Engineer: The target is a phage tail protein, or possibly one domain of it, with this sequence: MDIDQIIKTAVEPIVPVCVIDVYGGDATDFCVYTYTETPEDFGDDEPRAIRYTVRLHWCFPWKPGVTASPEVKAKKKQLKHALHAAGLTYPTVSSAGDDQWAELVFEAEYIDGDV

Its site consists of several strands and their adjoining loops. The starting design is a 72-residue minibinder: GFRFIARSRRPISLEEFAEAMRAEGVTGIRLRRLPDGRVFIKALEDQDRDRLVERLLRALSAVAPEATLRQQ

Predicted complex (target, then binder):
Amino acid sequence: MDIDQIIKTAVEPIVPVCVIDVYGGDATDFCVYTYTETPEDFGDDEPRAIRYTVRLHWCFPWKPGVTASPEVKAKKKQLKHALHAAGLTYPTVSSAGDDQWAELVFEAEYIDGDV
Amino acid sequence: GFRFIARSRRPISLEEFAEAMRAEGVTGIRLRRLPDGRVFIKALEDQDRDRLVERLLRALSAVAPEATLRQQ
Repeated sequence: MDIDQIIKTAVEPIVPVCVIDVYGGDATDFCVYTYTETPEDFGDDEPRAIRYTVRLHWCFPWKPGVTASPEVKAKKKQLKHALHAAGLTYPTVSSAGDDQWAELVFEAEYIDGDV
Repeated sequence: GFRFIARSRRPISLEEFAEAMRAEGVTGIRLRRLPDGRVFIKALEDQDRDRLVERLLRALSAVAPEATLRQQ
């Protein structure tokens, strides 16, 4: 299992620019994702599972009312459904933008039992 | 989250800077070039400020040794 491939395959059809950890480019509509790994379900000193806690930061241009726009609402719904269909828990979403950039953060988990 | 400005006499490649940041273990960052050529750095997640600054300085030194970093 490759957590990066899972996330990118789910996200790229909706937001084509999707990178791990750091975005450094010219796009104004993009995703940055991060994750932590938590080993779980130990037996005899070895984990039987890894929990990935994933945050997907969707950044897009700010303007008054942008988060309520039909376009943003549709992409938000698509991203939640795509992450869930890829096997993550159903994401929680929060707003983290400011008056210069809009940002929605999708937080979800993926459990890999094939360790 | 934390915001910084990087300034260098020569242009800083955003792609190279991002890769250097990843190599230093930096996560959750958005880079943007400002109209005057400076590079804006925004932390997208809460994290230890001093550790972040240390890693940013190492990444910056790898791509632009003469560059300076200033918190905004």

Analyst: All structures and binding outcomes here are computed predictions, not laboratory measurements. Each candidate is made from, and compared with, the best design so far, called the reference.

Engineer: Arg22, in the binder's first helix, lies against target Val22 and hydrogen-bonds to its backbone. What does p.Arg22Glu do?

Analyst: It is expected to reduce affinity sharply, and no reliable complex emerges. Glutamate cannot donate that hydrogen bond, and its charge may repel nearby target Asp21.

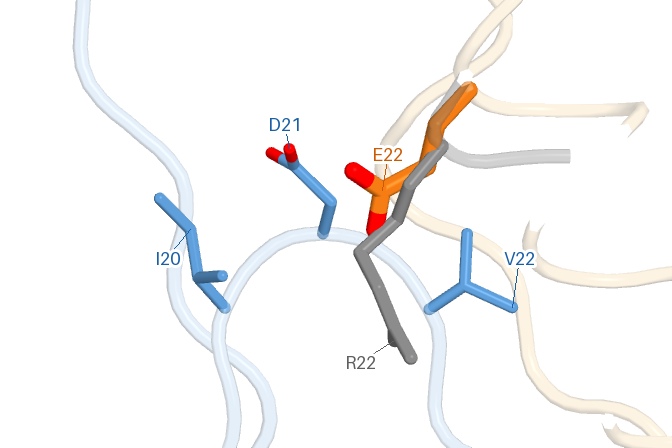
The swap p.Arg22Glu, with the old side chain in gray, the new one in orange, and target Ile20, Asp21 and Val22 in blue. These views use one predicted model apiece and draw its polar contacts as dashes; some don't hold up in repeat predictions, and the text doesn't count them.

Engineer: Binder loop residue Val26 only grazes target Asp21 and Val22. How does p.Val26Glu fare?

Analyst: It ranks far worse. Glutamate stays just as peripheral, while binder Leu44 gains target Cys59 and binder Glu45 loses its packing against target Thr34. These contacts explain little, though repulsion from target Asp21 is possible.

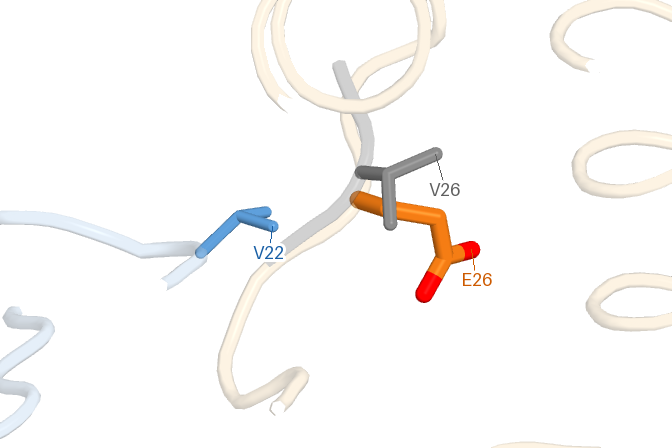
The swap p.Val26Glu beside target Val22.

Engineer: Leu31, on the binder's second strand, contacts target Val22 and Gly24 and pairs its backbone with target Tyr23. What about p.Leu31Tyr?

Analyst: The calculation strongly disfavors it and cannot place the binder with confidence. Tyrosine is probably too bulky where the backbones come so close.

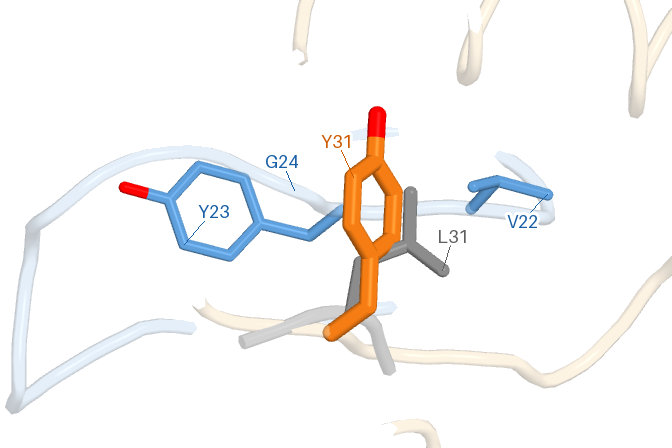
The swap p.Leu31Tyr with target Val22, Tyr23 and Gly24.

Engineer: Binder loop residue Glu45 rests against target Thr34 and His57, hydrogen-bonding to both. What happens with p.Glu45Ala?

Analyst: It is predicted to diminish binding greatly, leaving the binding geometry uncertain. Alanine's methyl group cannot accept hydrogen bonds, so a polar anchor is likely lost.

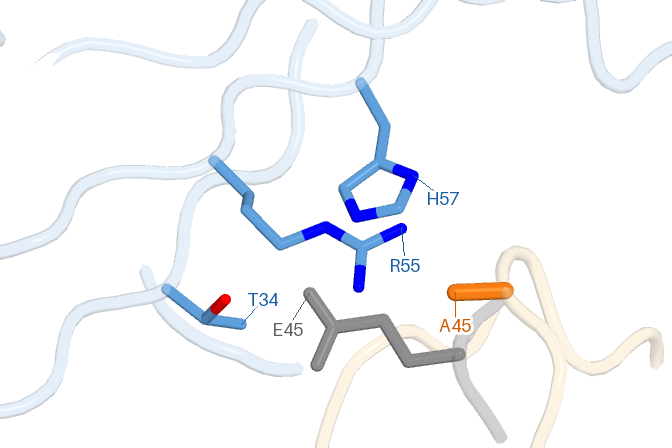
The swap p.Glu45Ala near target Thr34, Arg55 and His57.

Engineer: One candidate combines p.Met21Lys, p.Gly28Tyr and p.Ile29Lys. The binder's helical Met21 and strand residue Ile29 touch target Val22. Its loop residue Gly28 pairs backbones with target Asp21, as Ile29 does with target Asp21 and Tyr23.

Analyst: Together they rank far worse, with no dependable pose. Lysines around a hydrophobic valine could be costly, as could losing glycine's flexibility, but the effects cannot be separated.

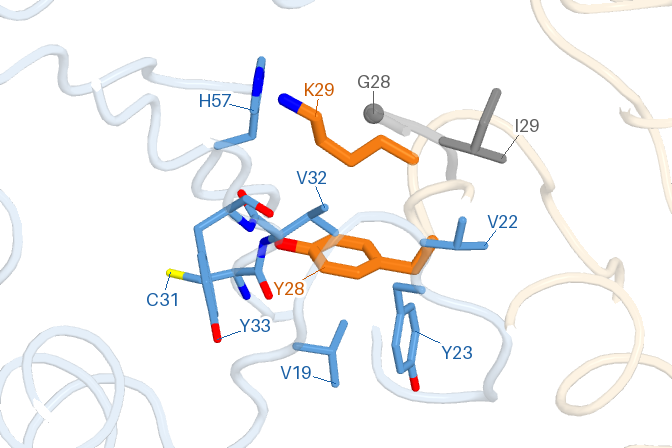
The swaps p.Ile29Lys and p.Gly28Tyr, laid onto the earlier design's pose, near target Val19, Val22, Tyr23 and Val32.

Engineer: Back at binder Arg22, with its hydrogen bond to the backbone of target Val22, how does p.Arg22His compare?

Analyst: It is expected to hurt considerably. Histidine touches target Asp21 and Val22 but makes no hydrogen bond, and binder Leu14 loses target Gly25. Arginine's reach seems to matter, since even a swap that adds no negative charge is costly.

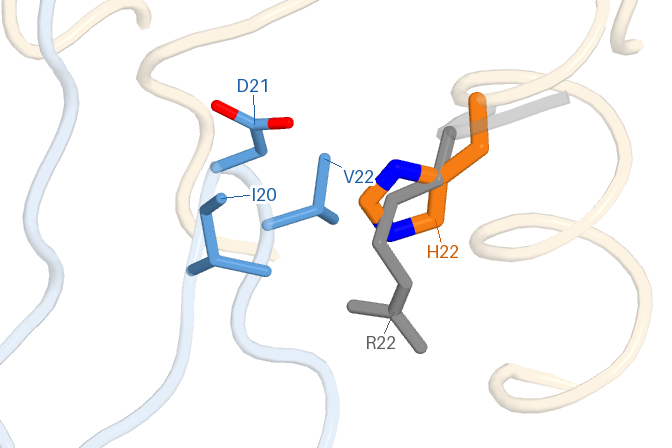
The swap p.Arg22His beside target Ile20, Asp21 and Val22.

Engineer: Binder loop residue Leu44 sits against target Val32 and His57. What does p.Leu44Phe give?

Analyst: A candidate that ranks much worse. The ring keeps those partners and adds target Cys59 and Glu103, but packing is lost between binder Leu14 and target Gly25, and between binder Glu45 and target Thr34. The extra bulk may shift the binder, so more local contact need not mean a better fit.

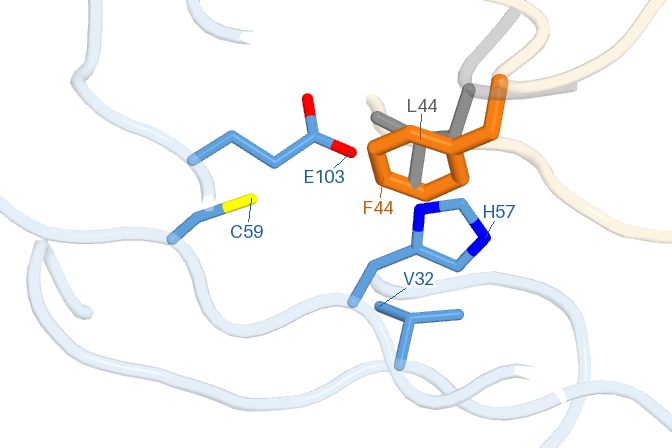
The swap p.Leu44Phe among target Val32, His57, Cys59 and Glu103.

Engineer: Arg30, on the binder's second strand, lies along target Phe30 and Trp101. And p.Arg30Lys?

Analyst: It is strongly disfavored by the calculation. Lysine still meets both rings, although binder Leu14 loses target Gly25. The contacts do not explain so large a drop.

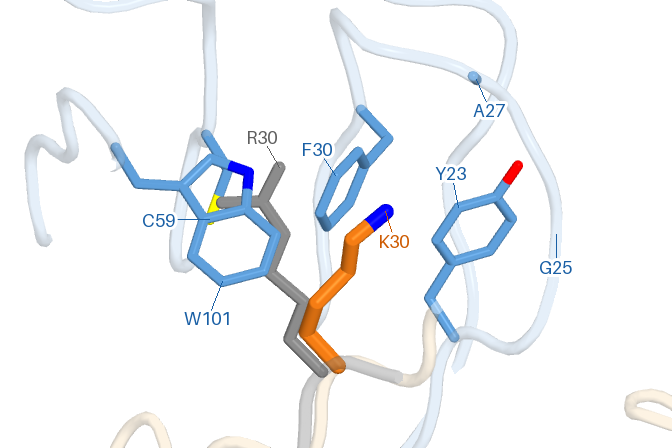
The swap p.Arg30Lys with target residues including Tyr23, Phe30 and Trp101.

Engineer: Consider p.Glu15His, p.Ala18Asn and p.Thr27Trp together. In the binder's helix, Glu15 skims target Gly24 and Ala18 meets target Val22, while its loop residue Thr27 touches target Asp21.

Analyst: The set is expected to reduce affinity greatly, and the binder's placement becomes uncertain. Asparagine or tryptophan might crowd the interface, but no swap can be singled out.

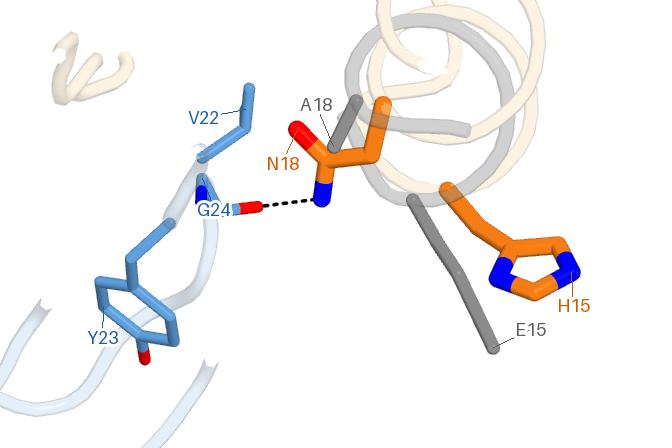
The swaps p.Ala18Asn and p.Glu15His near target Val22, Tyr23 and Gly24.

Engineer: What about p.Met21Ile, where the binder's helical methionine contacts target Val22?

Analyst: It ranks about the same, so the reference stays. Isoleucine keeps that contact, suggesting that another hydrophobic side chain can do the job.

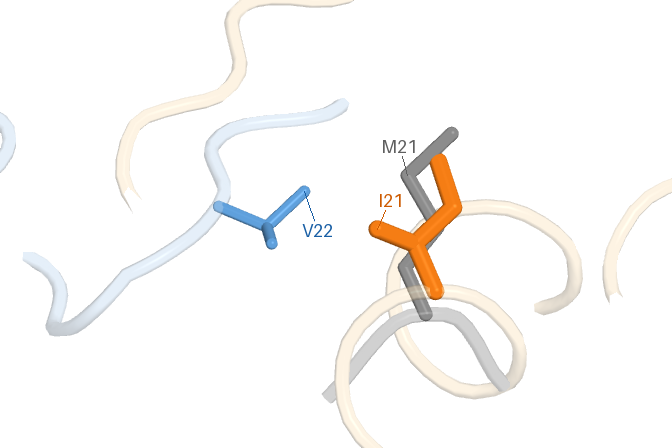
The swap p.Met21Ile against target Val22.

Engineer: Binder Glu45 hydrogen-bonds to target Thr34 and His57. How does p.Glu45Tyr fare?

Analyst: It is predicted to diminish binding severely, with no trustworthy pose. Tyrosine can form hydrogen bonds, but it is bulky and neutral. Taken with the alanine result, this suggests a need for glutamate's shape or charge.

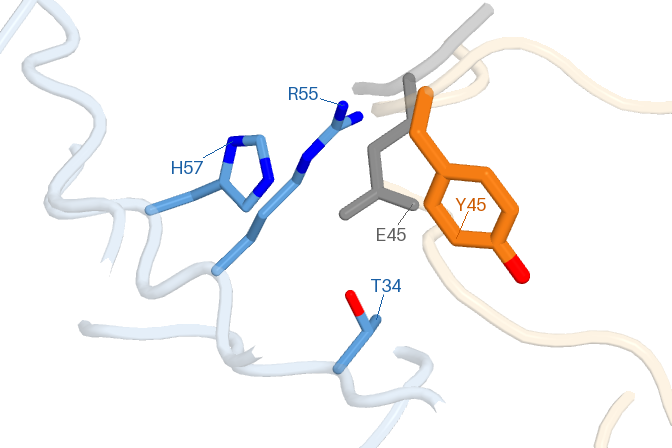
The swap p.Glu45Tyr near target Thr34, Arg55 and His57.

Engineer: Binder Thr27 touches target Asp21 from its loop. What does p.Thr27Ala do?

Analyst: It is expected to enhance affinity, and this candidate becomes the reference. Alanine keeps the same contact, so the reason is unclear. A smaller, unbranched side chain may ease the neighboring backbone pairing.

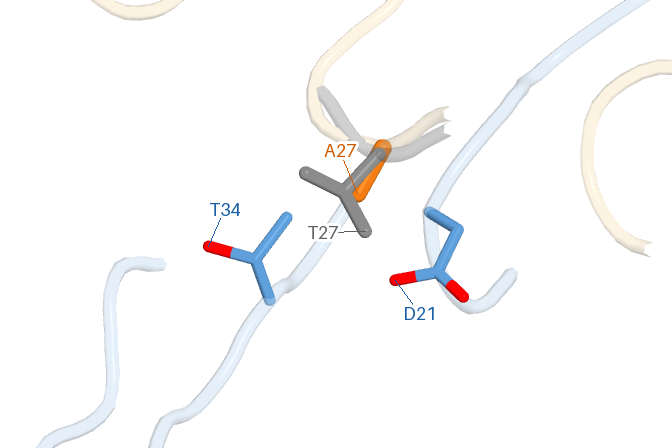
The swap p.Thr27Ala with target Asp21 and Thr34.

Engineer: In this reference, binder Arg22 hydrogen-bonds to the backbones of target Ile20 and Val22 and leans on target Asp21 and Val22. What does p.Arg22Glu do here?

Analyst: Again it ranks far worse, and no convincing complex forms. As before, the likely cost is trading a hydrogen-bond donor for a negative charge beside target Asp21.

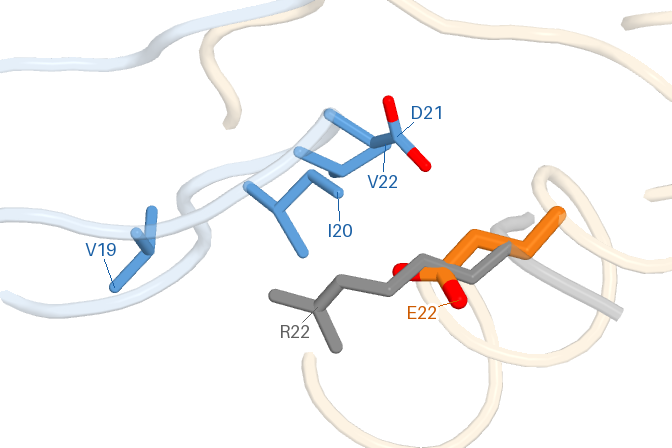
The swap p.Arg22Glu beside target Val19, Ile20, Asp21 and Val22.

Engineer: Arg32, on the binder's second strand, now only brushes target Gln100. What about p.Arg32Val?

Analyst: Predicted binding is essentially unchanged, and the swap is not kept. Valine lightly touches target Trp101, while binder Leu14 loses target Gly25. This arginine appears dispensable.

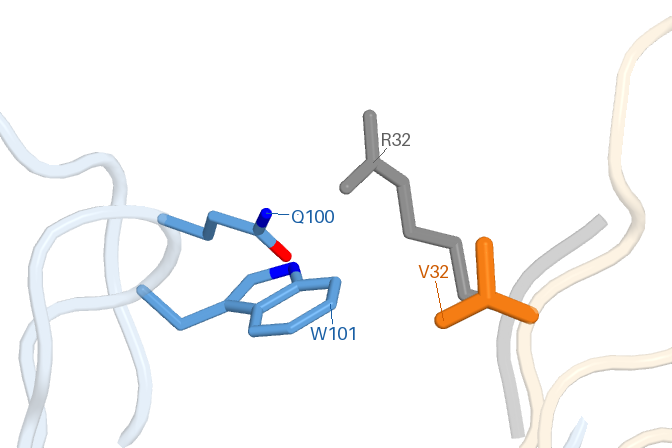
The swap p.Arg32Val near target Gln100 and Trp101.

Engineer: Another candidate joins p.Arg22Lys, p.Ile29Asp and p.Leu44Met. Binder Arg22 and Ile29 both touch target Val22 and hydrogen-bond to the target backbone there, while binder Leu44 meets target Val32 and His57.

Analyst: The calculation heavily disfavors the combination and finds no reliable placement. Burying aspartate against target Val22 is one plausible cost, though any of the swaps could contribute.

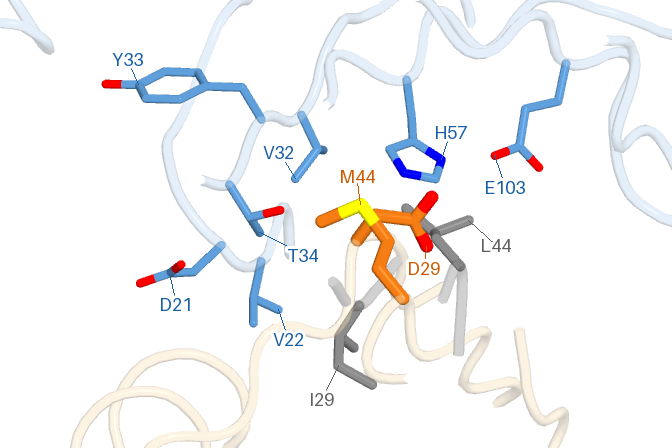
The swaps p.Ile29Asp and p.Leu44Met with target residues including Asp21, Val22, Val32 and His57.

Engineer: Consider p.Glu19Asp, p.Arg30Met and p.Arg32Val together. The binder's helical Glu19 has no lasting target contact, its Arg30 lies along target Phe30 and Trp101, and its Arg32 brushes target Gln100.

Analyst: The set is predicted to boost binding greatly, and all three swaps enter the reference. Binder Met30 keeps both aromatic partners, binder Val32 settles against target Trp101, and binder Leu44 gains target Cys59. Hydrophobic side chains may suit this aromatic patch because they shed water more easily than charged ones. Still, p.Arg32Val alone is neutral and the others are not isolated, so the credit belongs to the set.

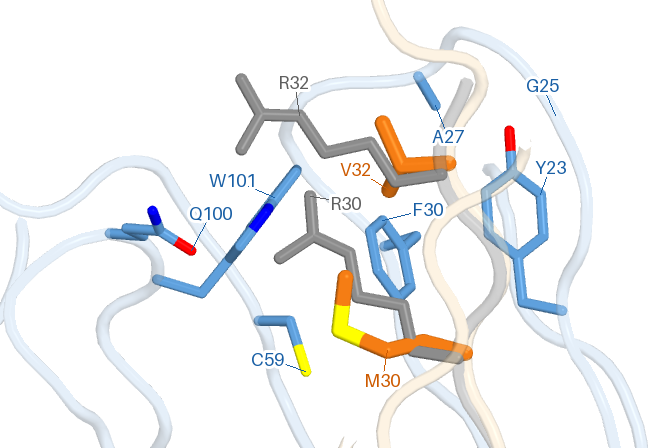
The swaps p.Arg30Met and p.Arg32Val with target residues including Phe30, Cys59, Gln100 and Trp101.

Engineer: Binder Leu44 now contacts target Val32, His57 and Cys59. How does p.Leu44Thr compare?

Analyst: It is expected to hurt badly. Threonine retains only a glancing contact with target His57. Binder Lys42 gains a hydrogen bond to the backbone of target Ala96 and a salt bridge to target Glu103, but binder Arg22 loses target Ile20 and Asp21, and binder Met30 loses target Trp101. With phenylalanine also disfavored, leucine's size and shape probably help seat the whole interface.

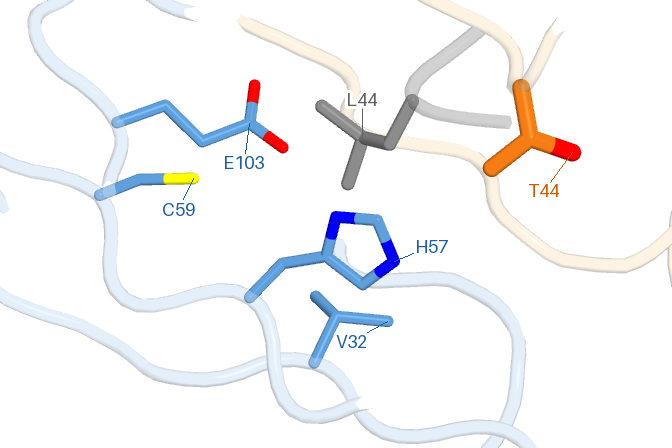
The swap p.Leu44Thr among target Val32, His57, Cys59 and Glu103.

Engineer: Arg38, on the binder's third strand, makes no consistent contact with the target. What happens with p.Arg38Ser?

Analyst: It ranks about level with the reference and is not carried forward. Serine also stays clear of the target, which probably explains the tolerance, although binder Arg3 loses its packing against target Asp98.

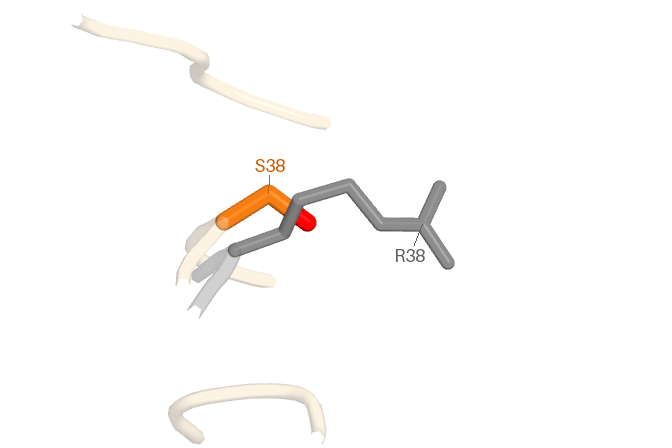
The swap p.Arg38Ser, with no target residue close enough to be drawn.

Engineer: Which design ranks best overall?

Analyst: The one carrying p.Glu19Asp, p.Thr27Ala, p.Arg30Met and p.Arg32Val. It ranks far better than the start, and its interface is confidently predicted. Its sequence is: GFRFIARSRRPISLEEFADAMRAEGVAGIMLVRLPDGRVFIKALEDQDRDRLVERLLRALSAVAPEATLRQQ

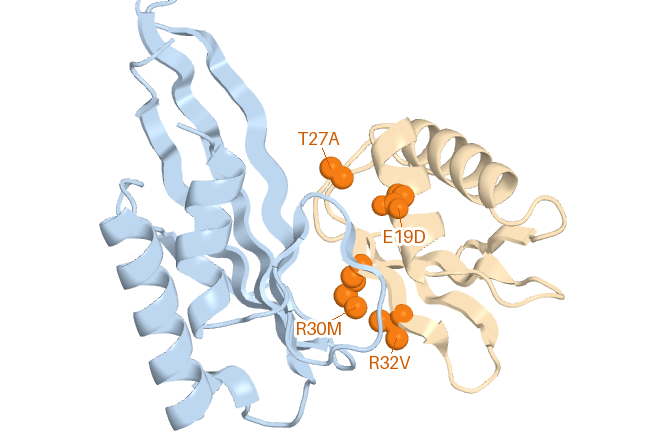
The whole final complex, with the target in pale blue, the binder in pale orange, and side chains that differ from the start as orange spheres.

Engineer: So what does this target want from a binder?

Analyst: The predictions favor backbone pairing from binder Gly28, Ile29 and Leu31 to target Asp21 and Tyr23, with binder Ala18, Met21, Ile29 and Leu31 forming a hydrophobic cradle for target Val22. Isoleucine serves about as well at binder position 21, and alanine is preferred to threonine at 27.

The favored polar anchors are binder Arg22, reaching the target backbone, and binder Glu45, engaging target Thr34 and His57. Binder Arg3 and Lys42 form modelled salt bridges with target Asp98, though no swap tests them. Leucine at binder position 44 suits target Val32, His57 and Cys59, and the best design covers the patch at target Phe30 and Trp101 with its own hydrophobic Met30 and Val32.

The predictions argue against adding negative charge near target Asp21, replacing binder Arg22 or Glu45, putting lysine at binder position 30, shrinking binder Leu44 to threonine, or placing aromatic bulk at binder positions 31 and 44.